The target is Arabidopsis thaliana G-type lectin S-receptor-like serine/threonine-protein kinase SD3-1 (SD31).

Target sequence, whose residues carry no prefix: EIQLGSKLVVGENTLWVSNNGDFALGFFNPPGLLNRFSIGIWFNSNSIPYDQRKVVWVAGAGVVVSDNSSYFELTRNGELVLFDSLLGVPVWNSKTNRFSVSSALLRDDGNLVLLKDREEIVWQSFG

Starting antibody Fv, numbered sequentially along each chain (H: for heavy, L: for light): VH: QVQLQESGPGLVKPSQTLSLTCSFSGFSLSTRGYYVGWIRQPSGKGLEWLAHIYYSGYTSYNPSLKSRLTISKDTSKNQVSLKITSVTAADTAVYFCARVRYDWFRGWTAMDVWGQGTLVTVSS VL: DIQMTQSTSSLSASVGDRVTITCRASQSISNYLSWYQQKPGKAVKLLIYDASNLETGVPSRFSGSGSGTDYTLTISSLQQEDFATYFCQQYDNYPLTFGQGTKLEIK

The two are predicted to dock like this:
């Protein structure tokens, strides 16, 4: 379960992983772009190289950031925010700051969900 | 120890196809992490990127030359090949192959190991 | 295409000098820049990647700096073996492009 304030940073090898390990969420370099990075969810198989793994969801329909200090955060206000640190602005957010989000979960079906009271789904990636 | 070595015909007649081979050791294109690319340098001039190929077969070409270029790999032989069709005197250059580091998380970085180059002259 | 300009084509310097070579991009390249050393008849050698990271095995007298469109390679105390041509290269966007080179002559 992903707590408020949790953050992923471009260039770090940290991932949000589903409980059974089948799905991961993290930064990746989309094919055909040199050094541009998106947040995506992919099927997390150790037998398949990362660049051959199927990406099943991308934040903001493929919005990119270009700097190693850029980050993806579940803010303390309950928003998912993709922030470009070079530009100094968010490039995408989930628009959930009034949804009383308590946490996030990457489910075993690959769906990223935001939860109220650790139970009620108030936003989802596959929705 | 990582090494790359170019081989080519030395001399090619105008309008023919130039074929180059990069043989490498100390790494493999059977797994992730690297591209192998081709760069050329005409005498006394700057470097021009031509193409590169990833272990998956994904390729990129310099758009100014794309219609004449074909890059391919033979993973079992640790070789990458480049063909340039319809050559002219403008294709006379030293041709280099180079390894490029790539990572899913960190992206594309530098051409970290180069071959010594092979001169190709296009002349009647 | 991103044009890379090295304003100085040739430099002369003495052993022990501090040397700075500049490179300018036609647009911001977000520190996706490498520096290479080329000697006649030798394989090109990577010195610096990501604008400021020293490649393993490269002497610490080499350093890189800059941001946005303006980048520099510095040799803090020039050695005899540093006679070479130096190229910058961007990898922010395709096609990959190089500066035209700066030839460093040791006098």
């Amino acid at each position: 379960e992903i707590q408020l304030g949790s953050k992923l940073v471009v260039g770090e090898n940290t991932l949000w992983v589903s409980n059974n390990g089948d799905f991961a969420l993290g930064f990746f370099n989309p094919p055909g772009l040199l050094n541009r990075f998106s947040i995506g969810i992919w099927f997390n198989s150790n037998s398949i190289p990362y660049d051959q793994r199927k990406v099943v969801w991308v934040a903001g329909a493929g919005v990119v950031v270009s700097d190693n200090s850029s980050y993806f955060e579940l803010t303390r206000n309950g928003e998912l925010v993709l922030f470009d640190s070079l530009l100094g602005v968010p490039v995408w957010n989930s628009k959930t700051n009034r949804f009383s989000v308590s946490s996030a979960l990457l489910r075993d079906d690959g769906n990223l969900v935001l939860l109220k009271d650790r139970e009620e789904i108030v936003w989802q990636s596959f929705g | 120890q990582v090494q790359l070595q170019e081989s080519g015909p030395g001399l090619v007649k105008p309008s023919q196809t130039l074929s180059l081979t990069c043989s490498f050791s100390g790494f493999s294109l059977s797994t992730r992490g690297y591209y192998v690319g081709w760069i050329r340098q005409p005498s006394g001039k700057g470097l021009e990127w031509l193409a590169h190929i990833y272990y998956s077969g994904y390729t990129s070409y310099n758009p100014s030359l794309k219609s004449r270029l074909t890059i391919s790999k033979d993973t079992s032989k640790n070789q990458v090949s480049l063909k340039i069709t319809s050559v002219t005197a403008a294709d006379t250059a030293v041709y280099f192959c180079a390894r490029v580091r790539y990572d899913w998380f960190r992206g594309w970085t530098a051409m970290d190991v180069w071959g010594q180059g092979t001169l190709v002259t296009v002349s009647s | 295409d991103i044009q890379m300009t090295q304003s100085t084509s040739s430099l002369s310097a003495s052993v022990g000098d501090r040397v700075t070579i500049t490179c300018r991009a036609s647009q911001s390249i977000s520190n996706y820049l490498s520096w290479y050393q080329q000697k006649p008849g030798k394989a090109v050698k990577l010195l610096i990647y990501d604008a400021s990271n020293l490649e393993t095995g490269v002497p610490s007298r080499f350093s890189g700096s800059g941001s946005g469109t303006d980048y520099t390679l510095t040799i803090s105390s020039l050695q005899q073996e540093d006679f070479a041509t130096y190229f910058c290269q961007q990898y922010d966007n395709y096609p990959l492009t190089f500066g035209q080179g700066t030839k460093l002559e040791i006098k």

All structures and binding outcomes here are a computational model's predictions, not observations.

Problem: H:Trp104 lies against target Phe28, Trp42, Tyr50, Asp51 and Val55, and H:Phe105 against Asn13, Leu15, Trp42 and Tyr50. H:Trp108 touches Leu34, and its backbone hydrogen-bonds to Asn35. What does H:Trp104→Phe + H:Phe105→Trp + H:Trp108→Tyr, all in CDR-H3, do?

Solution: The mutant is about level with the parent sequence, which stays. H:Phe104 keeps Phe28, Trp42 and Tyr50, H:Trp105 loses Trp42, and H:Tyr108 holds only Leu34. Several contacts with Asp51 disappear, while others form at Pro31 and Gly32. Aromatic rings seem able to substitute for one another here, although gains may mask losses.

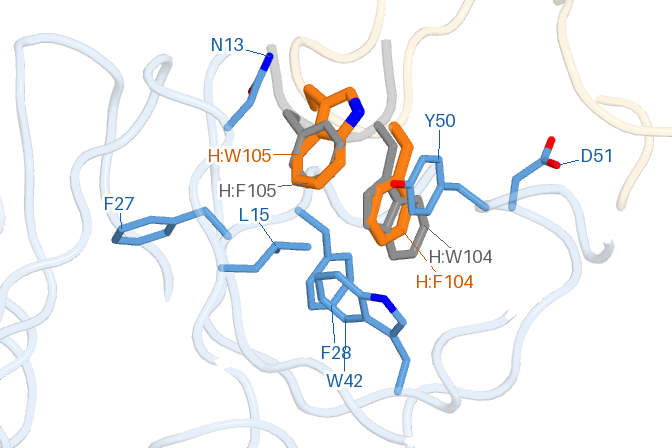
H:Trp104→Phe + H:Phe105→Trp near Leu15, Phe28, Trp42 and Tyr50, with old side chains gray, new ones orange and target residues blue. Each close-up shows one of several predicted models, with close polar atoms joined by dashes; the text follows the consensus of the predictions, so the two can differ.

Problem: H:Arg32 in CDR-H1 rests on Pro49, H:Ser60 in CDR-H2 has no stable partner, and H:Trp108 meets Leu34 and Asn35. How does H:Arg32→Ser + H:Ser60→Tyr + H:Trp108→Tyr fare?

Solution: It is expected to help and becomes the parent sequence. H:Ser32 only grazes Pro49 and Asp51, and H:Tyr108 preserves the tryptophan's contacts. H:Tyr60 reaches Gly32 and hydrogen-bonds to its backbone, which glycine leaves accessible. That may contribute, but no change is isolated.

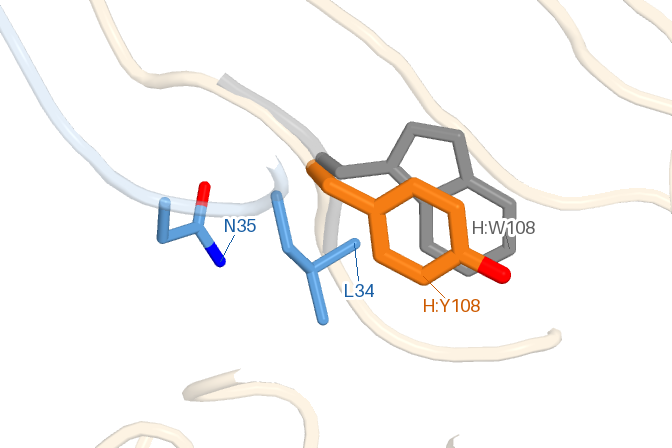
H:Trp108→Tyr beside Leu34 and Asn35.

Problem: H:Gly33 in CDR-H1 makes no lasting contact, while in CDR-H2 H:Tyr58 leans on Pro31 and H:Tyr60 bonds to Gly32. What follows from H:Gly33→Ser + H:Tyr58→Ile + H:Tyr60→Ser?

Solution: This mutant is far superior by the score and is carried forward. H:Ser33 hydrogen-bonds to Asp51, H:Ile58 keeps Pro31, and H:Ser60 just brushes Gly32. H:Tyr54 and H:Tyr102 now also meet Pro31, and H:Tyr35 bonds to the Gly32 backbone, though some contacts with Gly11, Asn29 and Asp51 go. Removing two bulky rings may let the binder fit more closely around the Pro31 loop.

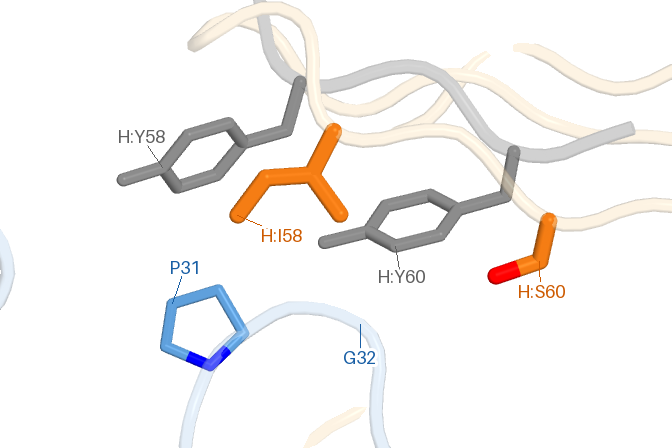
H:Tyr58→Ile + H:Tyr60→Ser beside Pro31 and Gly32.

Problem: H:Ser33 hydrogen-bonds to Asp51, and H:Val100 in CDR-H3 has no regular target contact. What is the effect of H:Ser33→Gly + H:Val100→Ile?

Solution: Little difference is predicted, so the parent sequence stands. H:Gly33 hardly reaches Asp51, and H:Ile100 finds no partner. L:Ser30 gains a hydrogen bond to Asn68 as L:Tyr94 leaves Gly32. The serine's bond appears dispensable.

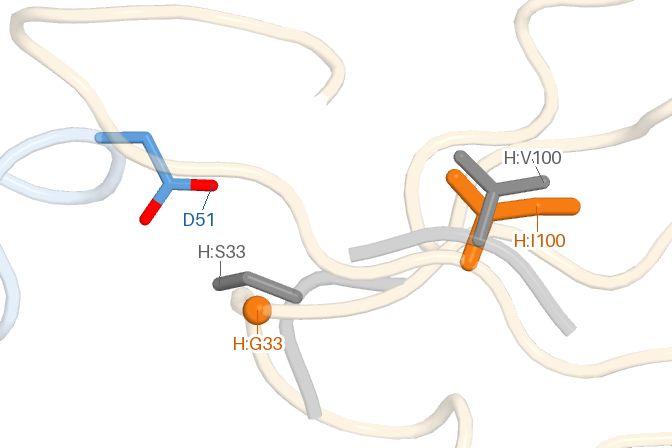
H:Ser33→Gly + H:Val100→Ile, shown with Asp51.

Problem: H:Ser60 skims Gly32, H:Val100 lacks a target partner, and L:Asp92 in CDR-L3 touches and hydrogen-bonds to Asn35. What comes of H:Ser60→Asn + H:Val100→Ile + L:Asp92→Asn?

Solution: By the score it is roughly a tie, and nothing is adopted. The longer H:Asn60 settles against Gly32 and bonds to its backbone, while H:Ile100 remains unengaged. L:Asn92 retains the bond to Asn35, whose neutral amide needs no charged partner.

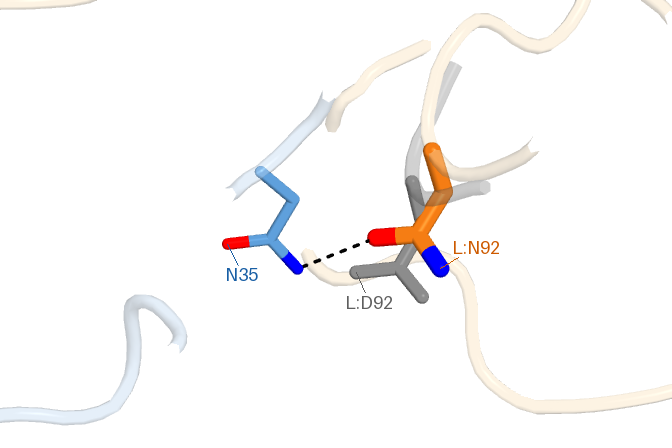
L:Asp92→Asn beside Asn35.

Problem: With H:Ser33 bonded to Asp51 and H:Ser60 at the edge of Gly32, how does H:Ser33→Gly + H:Ser60→Tyr compare?

Solution: It is probably inferior by the score and is set aside. The serine's bond goes, H:Tyr60 finds no stable contact, and L:Tyr94 loses Gly32. Tyrosine does reach Gly32 in the earlier design carrying H:Tyr58, so its fit may depend on its neighbors.

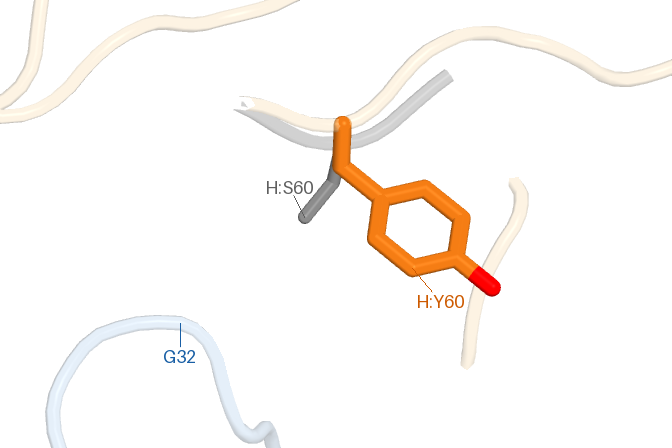
H:Ser60→Tyr, shown with Gly32.

Problem: H:Leu29 in CDR-H1 has no persistent contact with the target. What does H:Leu29→Phe do alone?

Solution: The change is expected to be neutral, and the parent sequence is retained. H:Phe29 does not engage the target either. Nearby H:Ser33 now rests against Asp51, perhaps through a small adjustment of the loop.

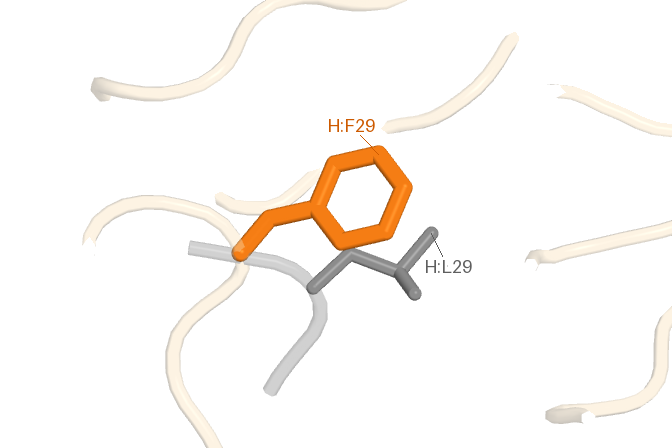
H:Leu29→Phe, with no target residue close enough to draw.

Problem: H:Trp104 sits among Phe28, Trp42, Tyr50, Asp51 and Val55 and pairs backbone to backbone with Asn29, while L:Asp92 bonds to Asn35. What happens with H:Trp104→Ile + L:Asp92→Asn?

Solution: The pair is expected to hurt greatly and is dropped. H:Ile104 keeps only Phe28 and the backbone bond. H:Phe105 also loses Tyr50, and H:Tyr54 its bond to Asp51. L:Asn92 still bonds to Asn35 and is tolerated in another mutant, so H:Ile104 is the likelier cause. A small branched side chain presumably cannot span this aromatic patch as tryptophan or phenylalanine can.

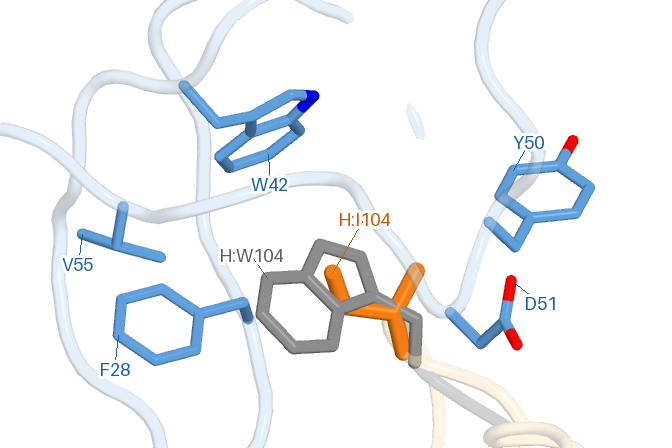
H:Trp104→Ile among Phe28, Trp42, Tyr50, Asp51 and Val55.

Problem: H:Leu29 has no target partner, H:Ser33 bonds to Asp51, and H:Ser60 grazes Gly32. Where does H:Leu29→Phe + H:Ser33→Gly + H:Ser60→Asn land?

Solution: Slightly superior by the score, it becomes the parent sequence. H:Gly33 hydrogen-bonds to Asp51 through its backbone, H:Asn60 touches Gly32 and bonds to its backbone, and H:Phe29 stays unengaged. Each change has already appeared without a gain, so the benefit may lie in their combination.

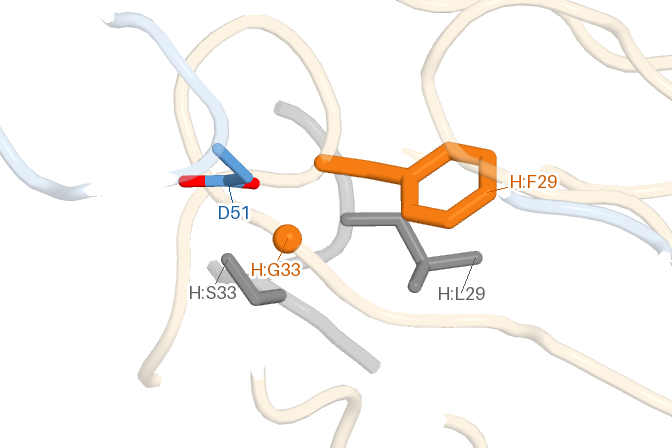
H:Ser33→Gly + H:Leu29→Phe, shown with Asp51.

Problem: Neither H:Phe29 nor L:Ser34 in CDR-L1 consistently touches the target, and L:Asp92 bonds to Asn35. How does H:Phe29→Leu + L:Ser34→Asn + L:Asp92→Asn perform?

Solution: It is expected to hurt slightly and is not kept. H:Leu29 and L:Asn34 find no partners, and the Asn35 bond persists. H:Tyr35 and L:Tyr94 no longer lie against Gly32, which suggests an indirect effect on the fit.

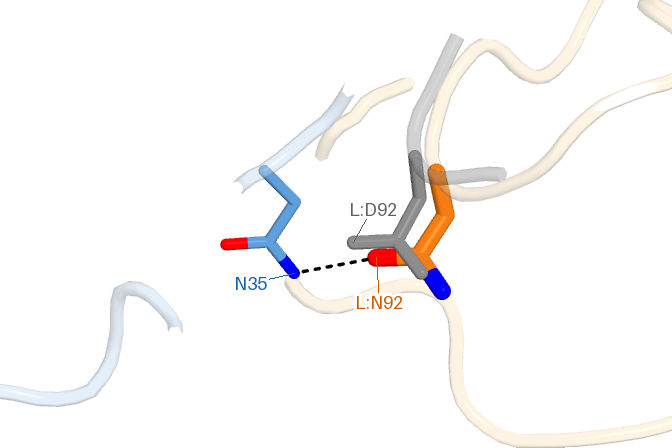
L:Asp92→Asn, shown with Asn35.

Problem: H:Asn60 bonds to Gly32, H:Thr109 in CDR-H3 makes no lasting contact, and L:Asp92 bonds to Asn35. What results from H:Asn60→Ser + H:Thr109→Glu + L:Asp92→Asn?

Solution: The prediction hardly moves, leaving the parent sequence in place. H:Ser60 gives up the Gly32 bond, H:Glu109 has no target partner, and L:Asn92 both bonds to and rests on Asn35. The bond from H:Asn60 seems to be worth little by itself.

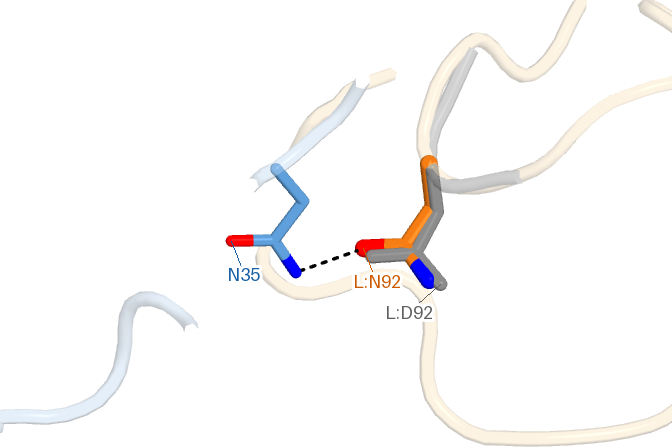
L:Asp92→Asn next to Asn35.

Problem: H:Phe29 and H:Ser30 in CDR-H1 lack stable target contacts, while L:Asp92 holds Asn35. What about H:Phe29→Leu + H:Ser30→Thr + L:Asp92→Asn?

Solution: The mutant is slightly inferior by the score, so the parent sequence remains. Neither new CDR-H1 residue engages the target, and the Asn35 bond survives, but H:Asn60 sits less closely on Gly32. Both mutants restoring H:Leu29 slip a little, hinting that phenylalanine supports the loop in this background, though neither isolates it.

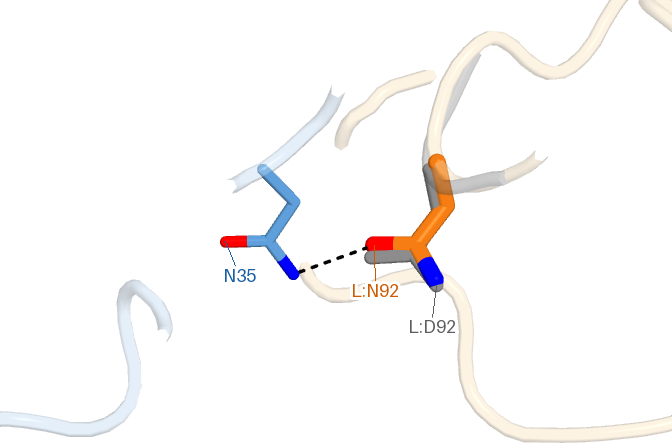
Asn35 with the change L:Asp92→Asn.

Problem: H:Thr109 has no regular partner, and L:Asp92 bonds to Asn35. What does H:Thr109→Glu + L:Asp92→Asn do with H:Asn60 left in place?

Solution: It is expected neither to help nor to hurt, and is not adopted. H:Glu109 makes no stable contact, L:Asn92 keeps the bond, and H:Tyr35 eases away from Gly32. This pair ties with either serine or asparagine at H:60, suggesting that both suit the position.

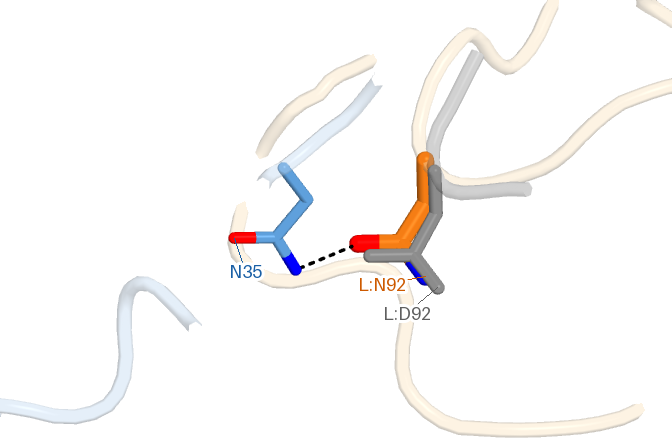
Close-up of L:Asp92→Asn and Asn35.

Problem: H:Val100 does not engage the target, and L:Asp92 hydrogen-bonds to Asn35. How does H:Val100→Ile + L:Asp92→Asn turn out?

Solution: It is about equal by the score, and the parent sequence is unchanged. H:Ile100 adds no contact, and L:Asn92 maintains the bond. H:Gly33 loses its backbone bond to Asp51, another sign that a bond from this position is optional.

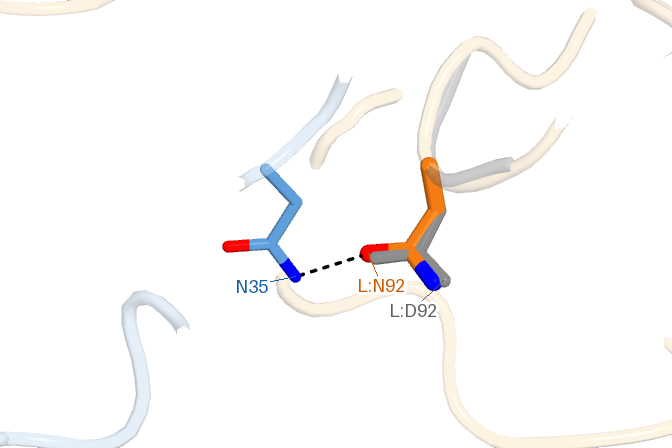
L:Asp92→Asn alongside Asn35.

The best design overall is the mutant made by H:Leu29→Phe + H:Ser33→Gly + H:Ser60→Asn. It is far superior to the start by the score, and its interface is predicted with confidence. Its net changes are H:Leu29→Phe + H:Arg32→Ser + H:Tyr58→Ile + H:Ser60→Asn + H:Trp108→Tyr.

Final sequence: VH: QVQLQESGPGLVKPSQTLSLTCSFSGFSFSTSGYYVGWIRQPSGKGLEWLAHIYYSGITNYNPSLKSRLTISKDTSKNQVSLKITSVTAADTAVYFCARVRYDWFRGYTAMDVWGQGTLVTVSS VL: DIQMTQSTSSLSASVGDRVTITCRASQSISNYLSWYQQKPGKAVKLLIYDASNLETGVPSRFSGSGSGTDYTLTISSLQQEDFATYFCQQYDNYPLTFGQGTKLEIK

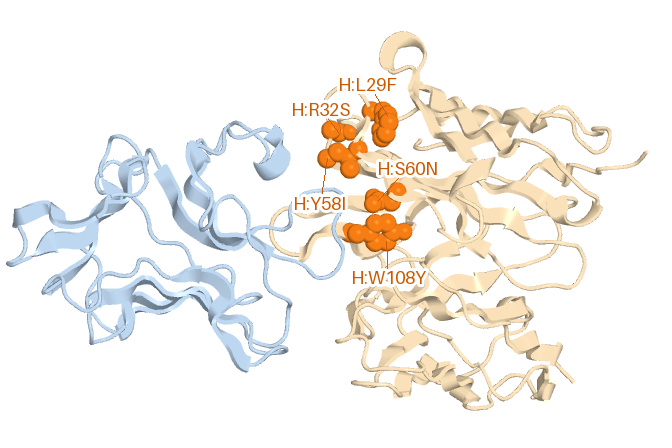
The whole final complex, with the target pale blue, the binder pale orange and side chains that differ from the start as orange spheres.

For this target, the predictions favor aromatic residues in CDR-H3. H:Trp104 covers Phe28, Trp42, Tyr50, Asp51 and Val55, H:Phe105 extends the contact to Asn13 and Leu15, and tyrosine or tryptophan at H:108 meets Leu34.

They also favor a close fit around Pro31 and Gly32. Nonpolar H:Ile58 and the rings of H:Tyr54 and H:Tyr102 meet the proline, while H:Tyr35, H:Asn60 and L:Tyr94 hydrogen-bond to the glycine backbone. Serine also serves at H:60. Polar partners complete the modelled interface: H:Tyr54 and the H:Gly33 backbone for Asp51, H:Arg106 and L:Tyr32 for Asp67, and aspartate or asparagine at L:92 for Asn35.

The main thing to avoid is trading the ring at H:104 for a smaller aliphatic side chain such as isoleucine. Weaker evidence argues against tyrosine at H:60 alongside H:Ile58, and against removing H:Phe29 once H:Gly33 and H:Asn60 are present.